User: My target is an aminoglycoside phosphotransferase (APT) family kinase protein from the Terrabacteria group, possibly just one domain of it.

Target sequence: MNKSITEGKIKQLSYRVDPQSKLLYSQELEGGVSAQVTMIEVEYPNGQKRKMIVRQHGEIDIKRNPQIAVDEFKLLKILHSFGLPTPEPYYLESSGEIFSTPCIVMGYIEVKHSLHLFV

Starting binder, a 91-residue minibinder: MSLEERKDRVILKLAIEVLEKFEELLSSDDYTEGEMEEKVDDILETAMDEMYKELKEDNGEDLLDPDFIQMLDSFPRLMKSQMYQIIKQLQ

The two are predicted to dock like this:
């Protein structure tokens, strides 16, 4: 897929997460097993910046469970609402309008800090 | 306790047990990436087996409607994805 086309889709997705945010950059993370993972950073009108993760489920996982993105969003919501150190789910994109496969936008967790949060 | 609250508690107990064992695993430098993946699979399998035994003991089988079964079926893969992302960042 053309990088320019992918960047446009990531920008469109970030707009749906928060129309008032501005996409600063995106970076694909090293290849996952069955999912594509992209880190993005956005800036809000007050100057605050936030990193997020875009996870796109692969065709194998979708074939096994067509609702896998819905299930992941629900799982993360449960865990985050009870204070576990897991990413907060921000947005579920399952319409196919942006990417051909379902994806989730969630909070970015710094790994070094995460090792101290698990009790 | 409502039916939905009971389902959430099952998921939370699973997640806590898995994450605690995963943190213990990460505290060791003794494993290759392949060994770590096998250990992660073992953690998930054990937690799921224990959860099903507890449901049977507590007459929790009434929780197992089709939607919750689908969530439980997906839980190991979804949690593995989270744990695997952490492992990759440490490499």
């Amino acid at each position: 897929m053309n990088k320019s086309i992918t960047e446009g889709k990531i920008k469109q997705l970030s707009y749906r997460v928060d129309p008032q945010s501005k996409l600063l950059y995106s970076q694909e993370l090293e290849g996952g097993v069955s999912a594509q993972v992209t880190m993005i950073e956005v800036e809000y009108p007050n100057g605050q910046k936030r990193k997020m993760i875009v996870r796109q489920h692969g065709e194998i996982d979708i074939k096994r469970n067509p609702q896998i993105a819905v299930d992941e969003f629900k799982l993360l919501k449960i865990l985050h609402s009870f204070g576990l150190p897991t990413p907060e789910p921000y947005y579920l994109e399952s319409s196919g309008e942006i990417f051909s496969t379902p994806c989730i936008v969630m909070g970015y967790i710094e790994v070094k800090h995460s090792l101290h949060l698990f009790v | 306790m409502s039916l939905e609250e009971r389902k959430d508690r099952v998921i939370l107990k699973l997640a806590i047990e898995v994450l605690e064992k995963f943190e213990e695993l990460l505290s060791s430098d003794d494993y290759t990436e392949g060994e770590m993946e096998e250990k992660v699979d073992d953690i998930l399998e054990t937690a799921m087996d224990e959860m099903y035994k507890e449901l049977k003991e507590d007459n929790g089988e009434d929780l197992l409607d089709p939607d919750f079964i689908q969530m439980l079926d997906s839980f190991p893969r979804l949690m593995k994805s989270q744990m695997y992302q952490i492992i990759k960042q440490l490499q």

What is the site like?

Expert: It centers on a target helix carrying D71, E72, L75, I78 and L79, with R55 on a nearby strand and a loop running through V111 and F118. The binder meets it with helix 1 (around positions 8 to 26) and helix 3 (around 70 to 90). All structures and effects here come from comparing computed models, not from measurement.

User: True or false: with L78N, the binder is predicted to bind less well than the starting design.

Expert: True, far less well. The binder's L78 on helix 3 nestles against target I68, D71, E72 and L75, while asparagine keeps only E72. A small polar group probably cannot fill this largely greasy pocket.

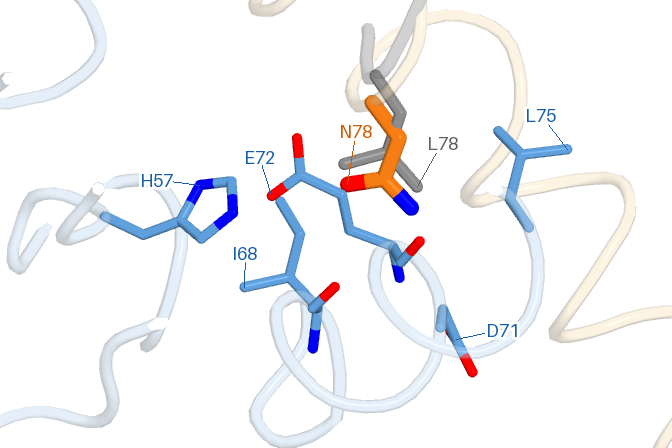
L78N beside target I68, D71, E72 and L75, with the old side chain gray, the new one orange and target residues blue. These views use one predicted model apiece and draw its polar contacts as dashes; only those that persist from model to model count as bonds in the text.

User: Is L12F+Q70L+S74Y predicted to bind tighter or looser?

Expert: Much looser. Binder F12 leaves target I78 and L79, L70 cannot hydrogen-bond to target N65, and Y74 bonds to target R55 and E72 instead of N65. The tyrosine may crowd binder L78, which loses contacts, but no substitution is tested alone.

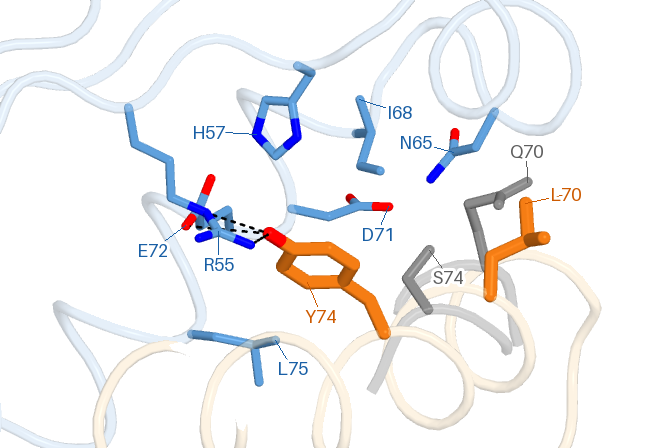
S74Y and Q70L near target R55, N65, I68 and E72.

User: Should I prioritize L78Q+M79I+Q85A?

Expert: No, predicted binding falls sharply, and the model finds no reliable placement for the binder. The original side chains touched target L75 and R55. A polar residue at binder position 78 is again a suspect, though only one of three.

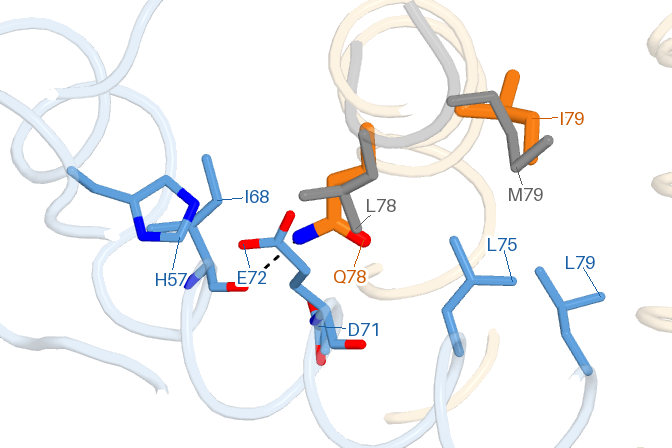
L78Q and M79I near target I68, E72, L75 and L79.

User: What is the expected outcome of I11V+E23Y+S81D?

Expert: Probably unchanged binding. Binder V11 stays marginal, Y23 rests against target L115 and F118, and D81 replaces serine's hydrogen bond to target R55 with a salt bridge. These additions bring no net gain.

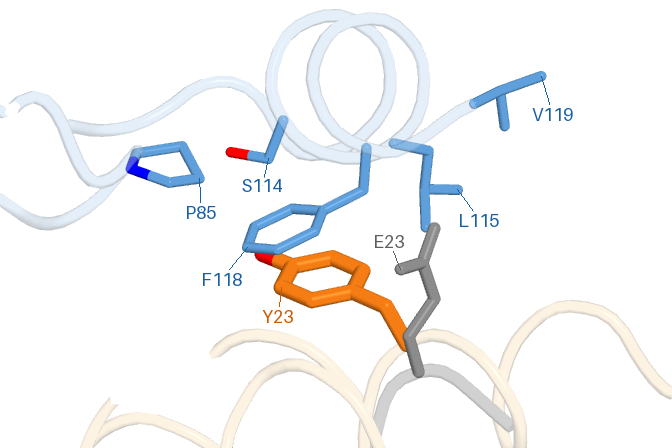
E23Y beside target S114, L115 and F118.

User: Does L26I hurt binding?

Expert: No, predicted binding is essentially unchanged. Leucine leans on target L115 and isoleucine only grazes it, so that contact seems dispensable.

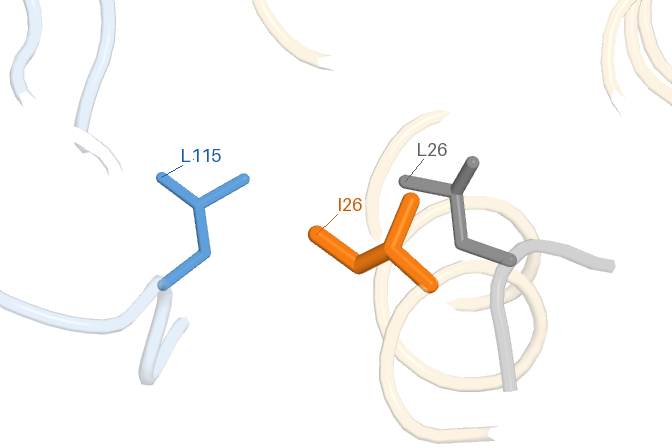
L26I beside target L115.

User: Up, down or flat: binding after A15Q+Q70D+I86V?

Expert: Far down in the prediction, with no trustworthy docking. Binder A15 sat against target L79, Q70 bonded to target N65, and I86 brushed target V111. Glutamine may fit poorly in alanine's tight, nonpolar spot, but the cause is unresolved.

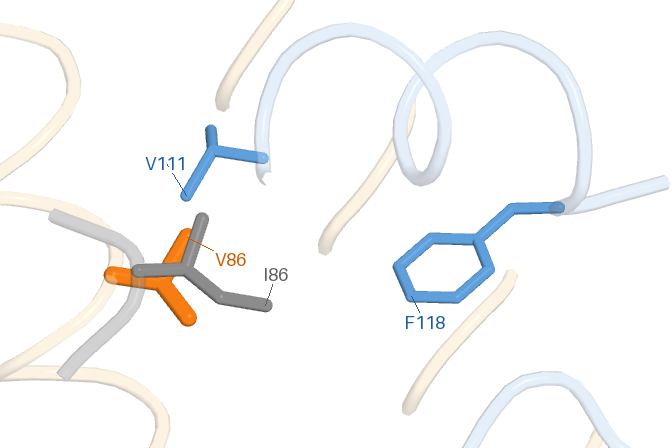
I86V near target V111 and F118, with the mutant laid onto the earlier design's pose.

User: True or false: Q85Y weakens predicted binding.

Expert: False, it is about the same. Tyrosine gives up the hydrogen bond to target R55, but lies against target P87 and I109 and bonds to the I109 backbone. The binder shifts, and gains and losses apparently cancel.

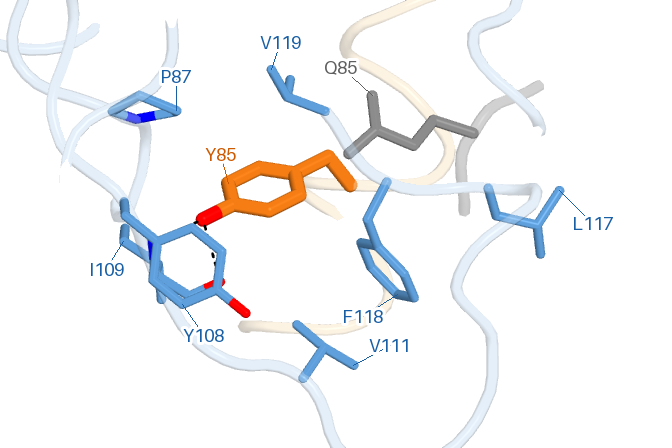
Q85Y near target P87 and I109, with the old binder laid onto the new pose.

User: Does M71P+F75Y+R77Y model as tighter or looser?

Expert: Looser. Binder P71 loses methionine's contacts with target K74 and L75, Y75 adds target D71, and Y77 trades a salt bridge with target D61 for hydrogen bonds. Proline could also distort helix 3, though its share is unknown.

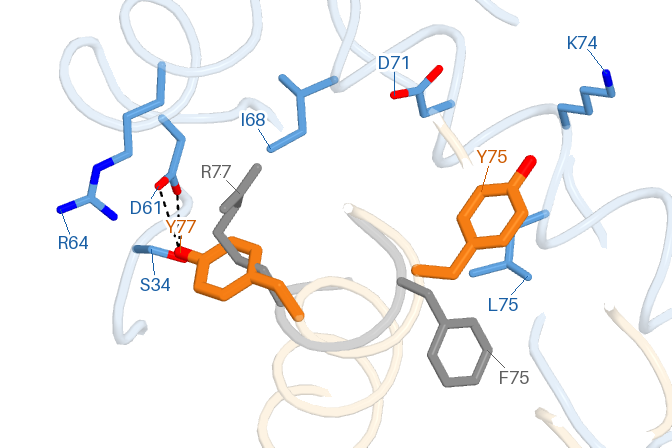
R77Y and F75Y near target S34, D61, D71 and L75.

User: Is A15L+E23D+Q89K worth prioritizing?

Expert: No, predicted binding drops steeply. Binder K89 gains a salt bridge to target E110, D23 touches target F118, and L15 reaches target F82 and L84. Yet binder D8 and L12 lose target I78, perhaps because the larger residue 15 displaces helix 1.

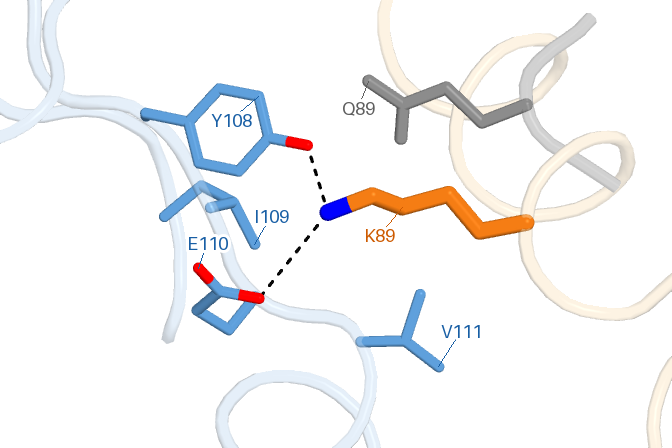
Q89K beside target Y108, E110 and V111.

User: What should I expect from M71L?

Expert: Probably improved binding, making this the best design so far and the base for what follows. Leucine keeps target D71 and K74 but releases L75, while helix 1 gains contacts with target I78, F82 and L84 and sheds some others. A compact, less flexible side chain may let both helices settle better.

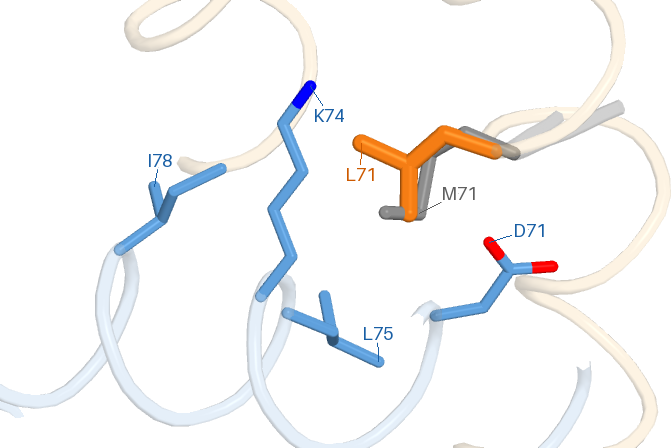
M71L beside target D71, K74, L75 and I78.

User: Does A15V+L19A+E20I hurt?

Expert: Yes, it hurts predicted binding badly. Binder V15 still meets target L79, but positions 19 and 20 both let go of target F118, with A19 touching target L117 instead. Uncovering that aromatic ring is one plausible cost.

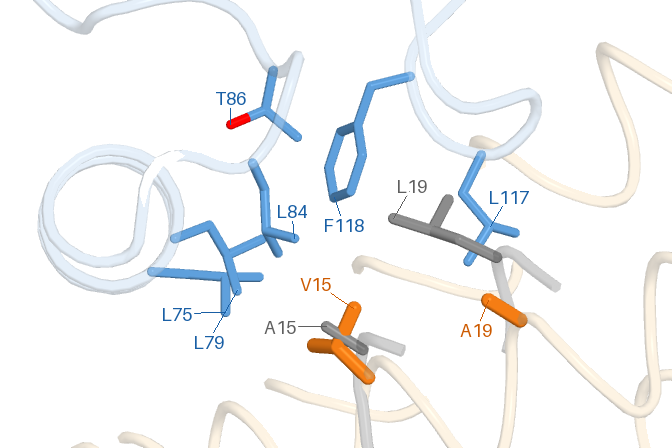
A15V and L19A near target L79, L117 and F118.

User: Up, down or flat after E24A?

Expert: Flat, as modelled. Neither side chain makes lasting contact with the target.

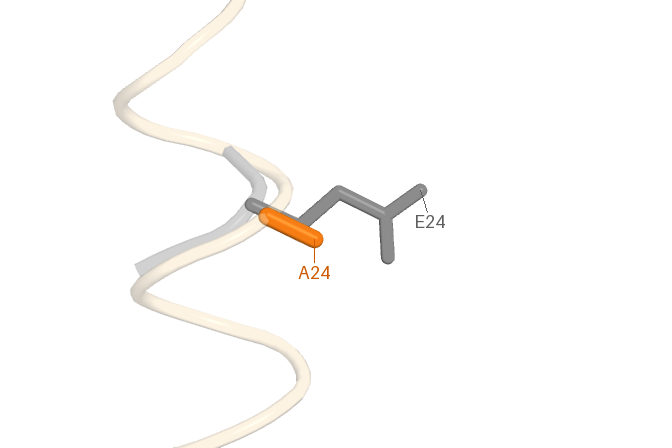
E24A, with no target residue close enough to draw.

User: True or false: Q89I is predicted to bind less well than the best design so far.

Expert: True. Binder residue 89 moves from target Y108 to V111, and binder Q82 and Q85 lose their hydrogen bonds to target E72 and R55. Isoleucine's branched shape may unsettle this end of helix 3.

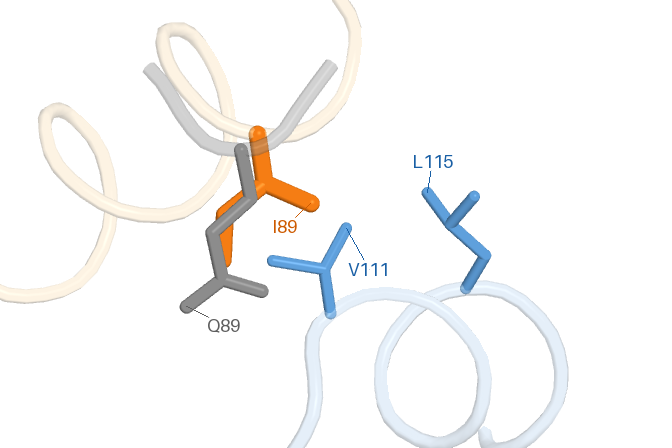
Q89I near target V111 and L115, with the old binder laid onto the new pose.

User: Is Q85N a tighter or a looser binder?

Expert: Looser, by prediction. Asparagine is one carbon shorter and seems unable to keep the hydrogen bond to target R55. Unlike tyrosine, it offers nothing in exchange.

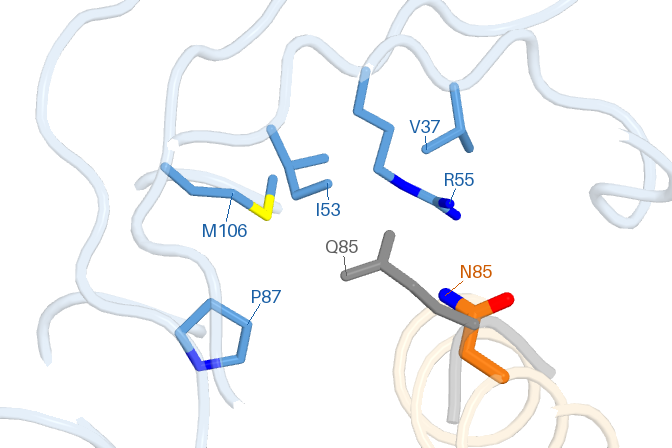
Q85N near target R55, P87 and M106.

User: Should Q70E+M79L+Q89E be a priority?

Expert: No, predicted binding falls. Binder E70 bonds to target N65 but sits near the like-charged target D71, L79 loses target L75, and E89 bonds to target Y108. The whole binder shifts, so the blame is hard to assign.

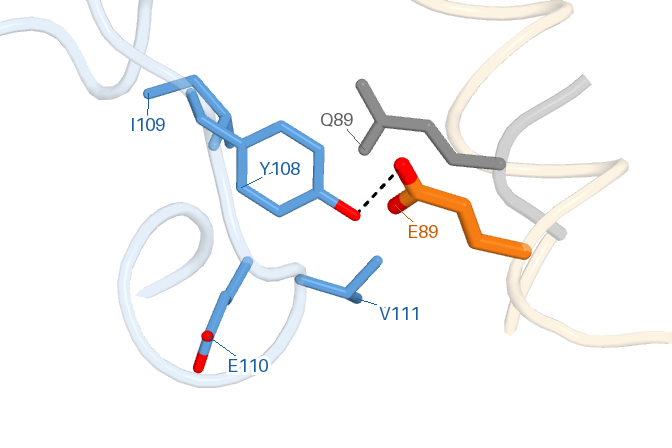
Q89E beside target Y108, I109 and E110.

User: What is the expected result of Q70H?

Expert: Probably unchanged binding. Histidine keeps glutamine's hydrogen bond to target D71 and adds one to target N65, but packs less. Either polar side chain seems to serve.

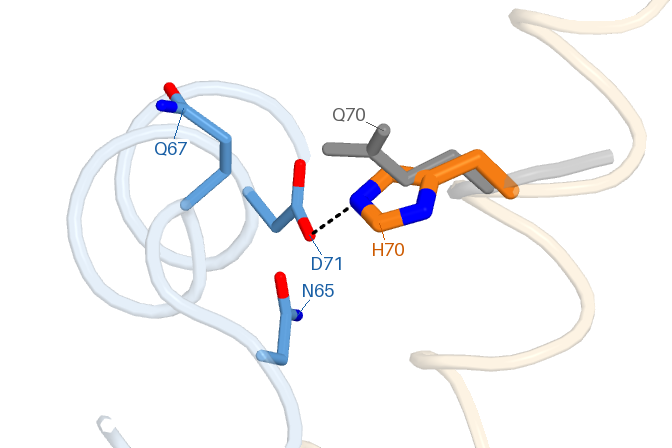
Q70H beside target N65, Q67 and D71.

User: Does Q82L harm binding?

Expert: No, the prediction hardly moves. Leucine keeps target P87 while dropping target L76 and the hydrogen bond to E72, which suggests that bond contributes little.

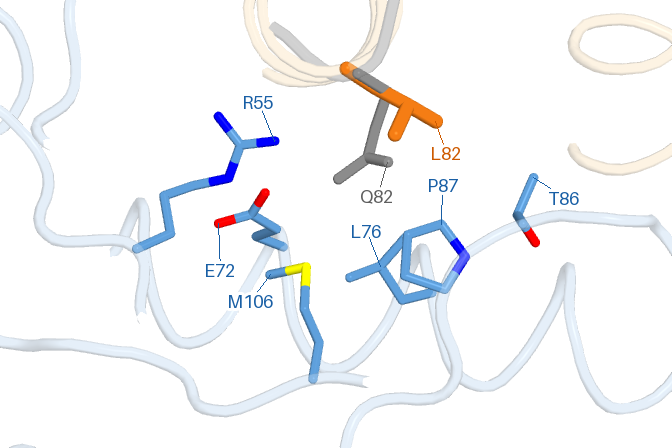
Q82L near target E72, L76 and P87.

User: Up, down or flat with L71Y?

Expert: Predicted binding is far down. Tyrosine adds target L75 and backbone hydrogen bonds, but binder Q70 and S74 lose their bonds to target D71, and binder D8 leaves target F82. The ring is probably too bulky here.

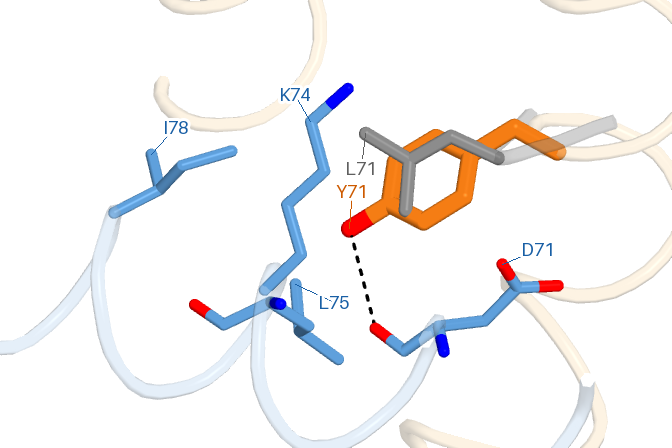
L71Y beside target D71, K74, L75 and I78.

User: True or false: L12E+E23D+Q70E lowers predicted binding.

Expert: False, it improves, so all three are kept. Binder D23 leaves target L115 to hydrogen-bond with H116 and the L117 backbone. Binder E12 keeps target F82 but loses L84, while binder I11 gains target L75 and L79. Binder E70 exchanges its bond to target D71 for a like-charge approach, which does not explain a gain. E23D and Q70E also appeared in weaker mutants, so none earns the credit alone.

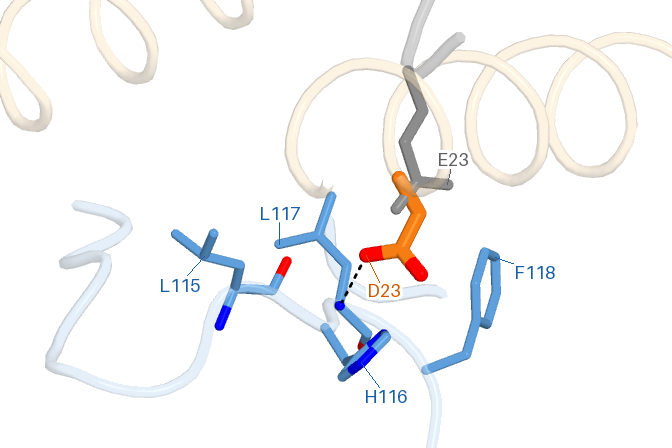
E23D beside target L115, H116, L117 and F118.

User: Which design is best overall?

Expert: L12E+E23D+Q70E+M71L, predicted to bind far better than the start, with a confidently modelled interface.

Final sequence: MSLEERKDRVIEKLAIEVLEKFDELLSSDDYTEGEMEEKVDDILETAMDEMYKELKEDNGEDLLDPDFIELLDSFPRLMKSQMYQIIKQLQ

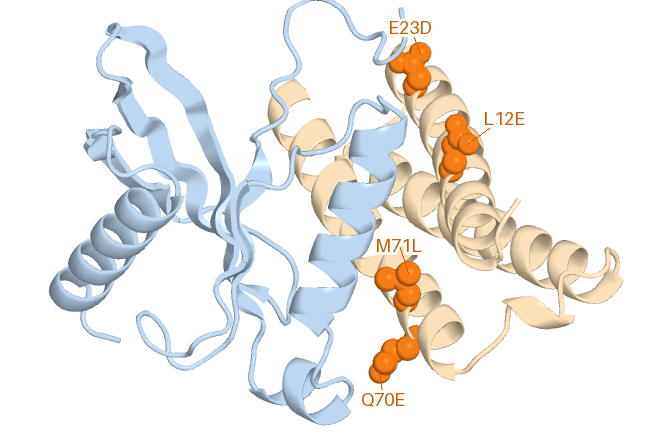
The final complex, with the target pale blue, the binder pale orange and side chains that differ from the start as orange spheres.

User: What does this target want from a binder?

Expert: The predictions favor nonpolar side chains against the target's central helix: leucine at binder positions 71 and 78, with I11 covering target L75, I78 and L79. Binder L19 covers target F118, and D23 bonds to the adjoining loop, though neither is tested alone.

Around that core, the favored design has binder R77 pairing with target D61, S81 bonding to target R55, and Q89 bonding to the target backbone at I109 and V111. Binder position 85 needs reach, as glutamine or tyrosine provides, while 24, 26, 70 and 82 tolerate some change.

The predictions disfavor a polar residue at binder position 78, tyrosine at 71, asparagine at 85 and isoleucine at 89. Every mutant enlarging A15 also fares badly, though always alongside other substitutions. Extra contacts at one position are no guarantee of better predicted binding, since they often come with losses elsewhere.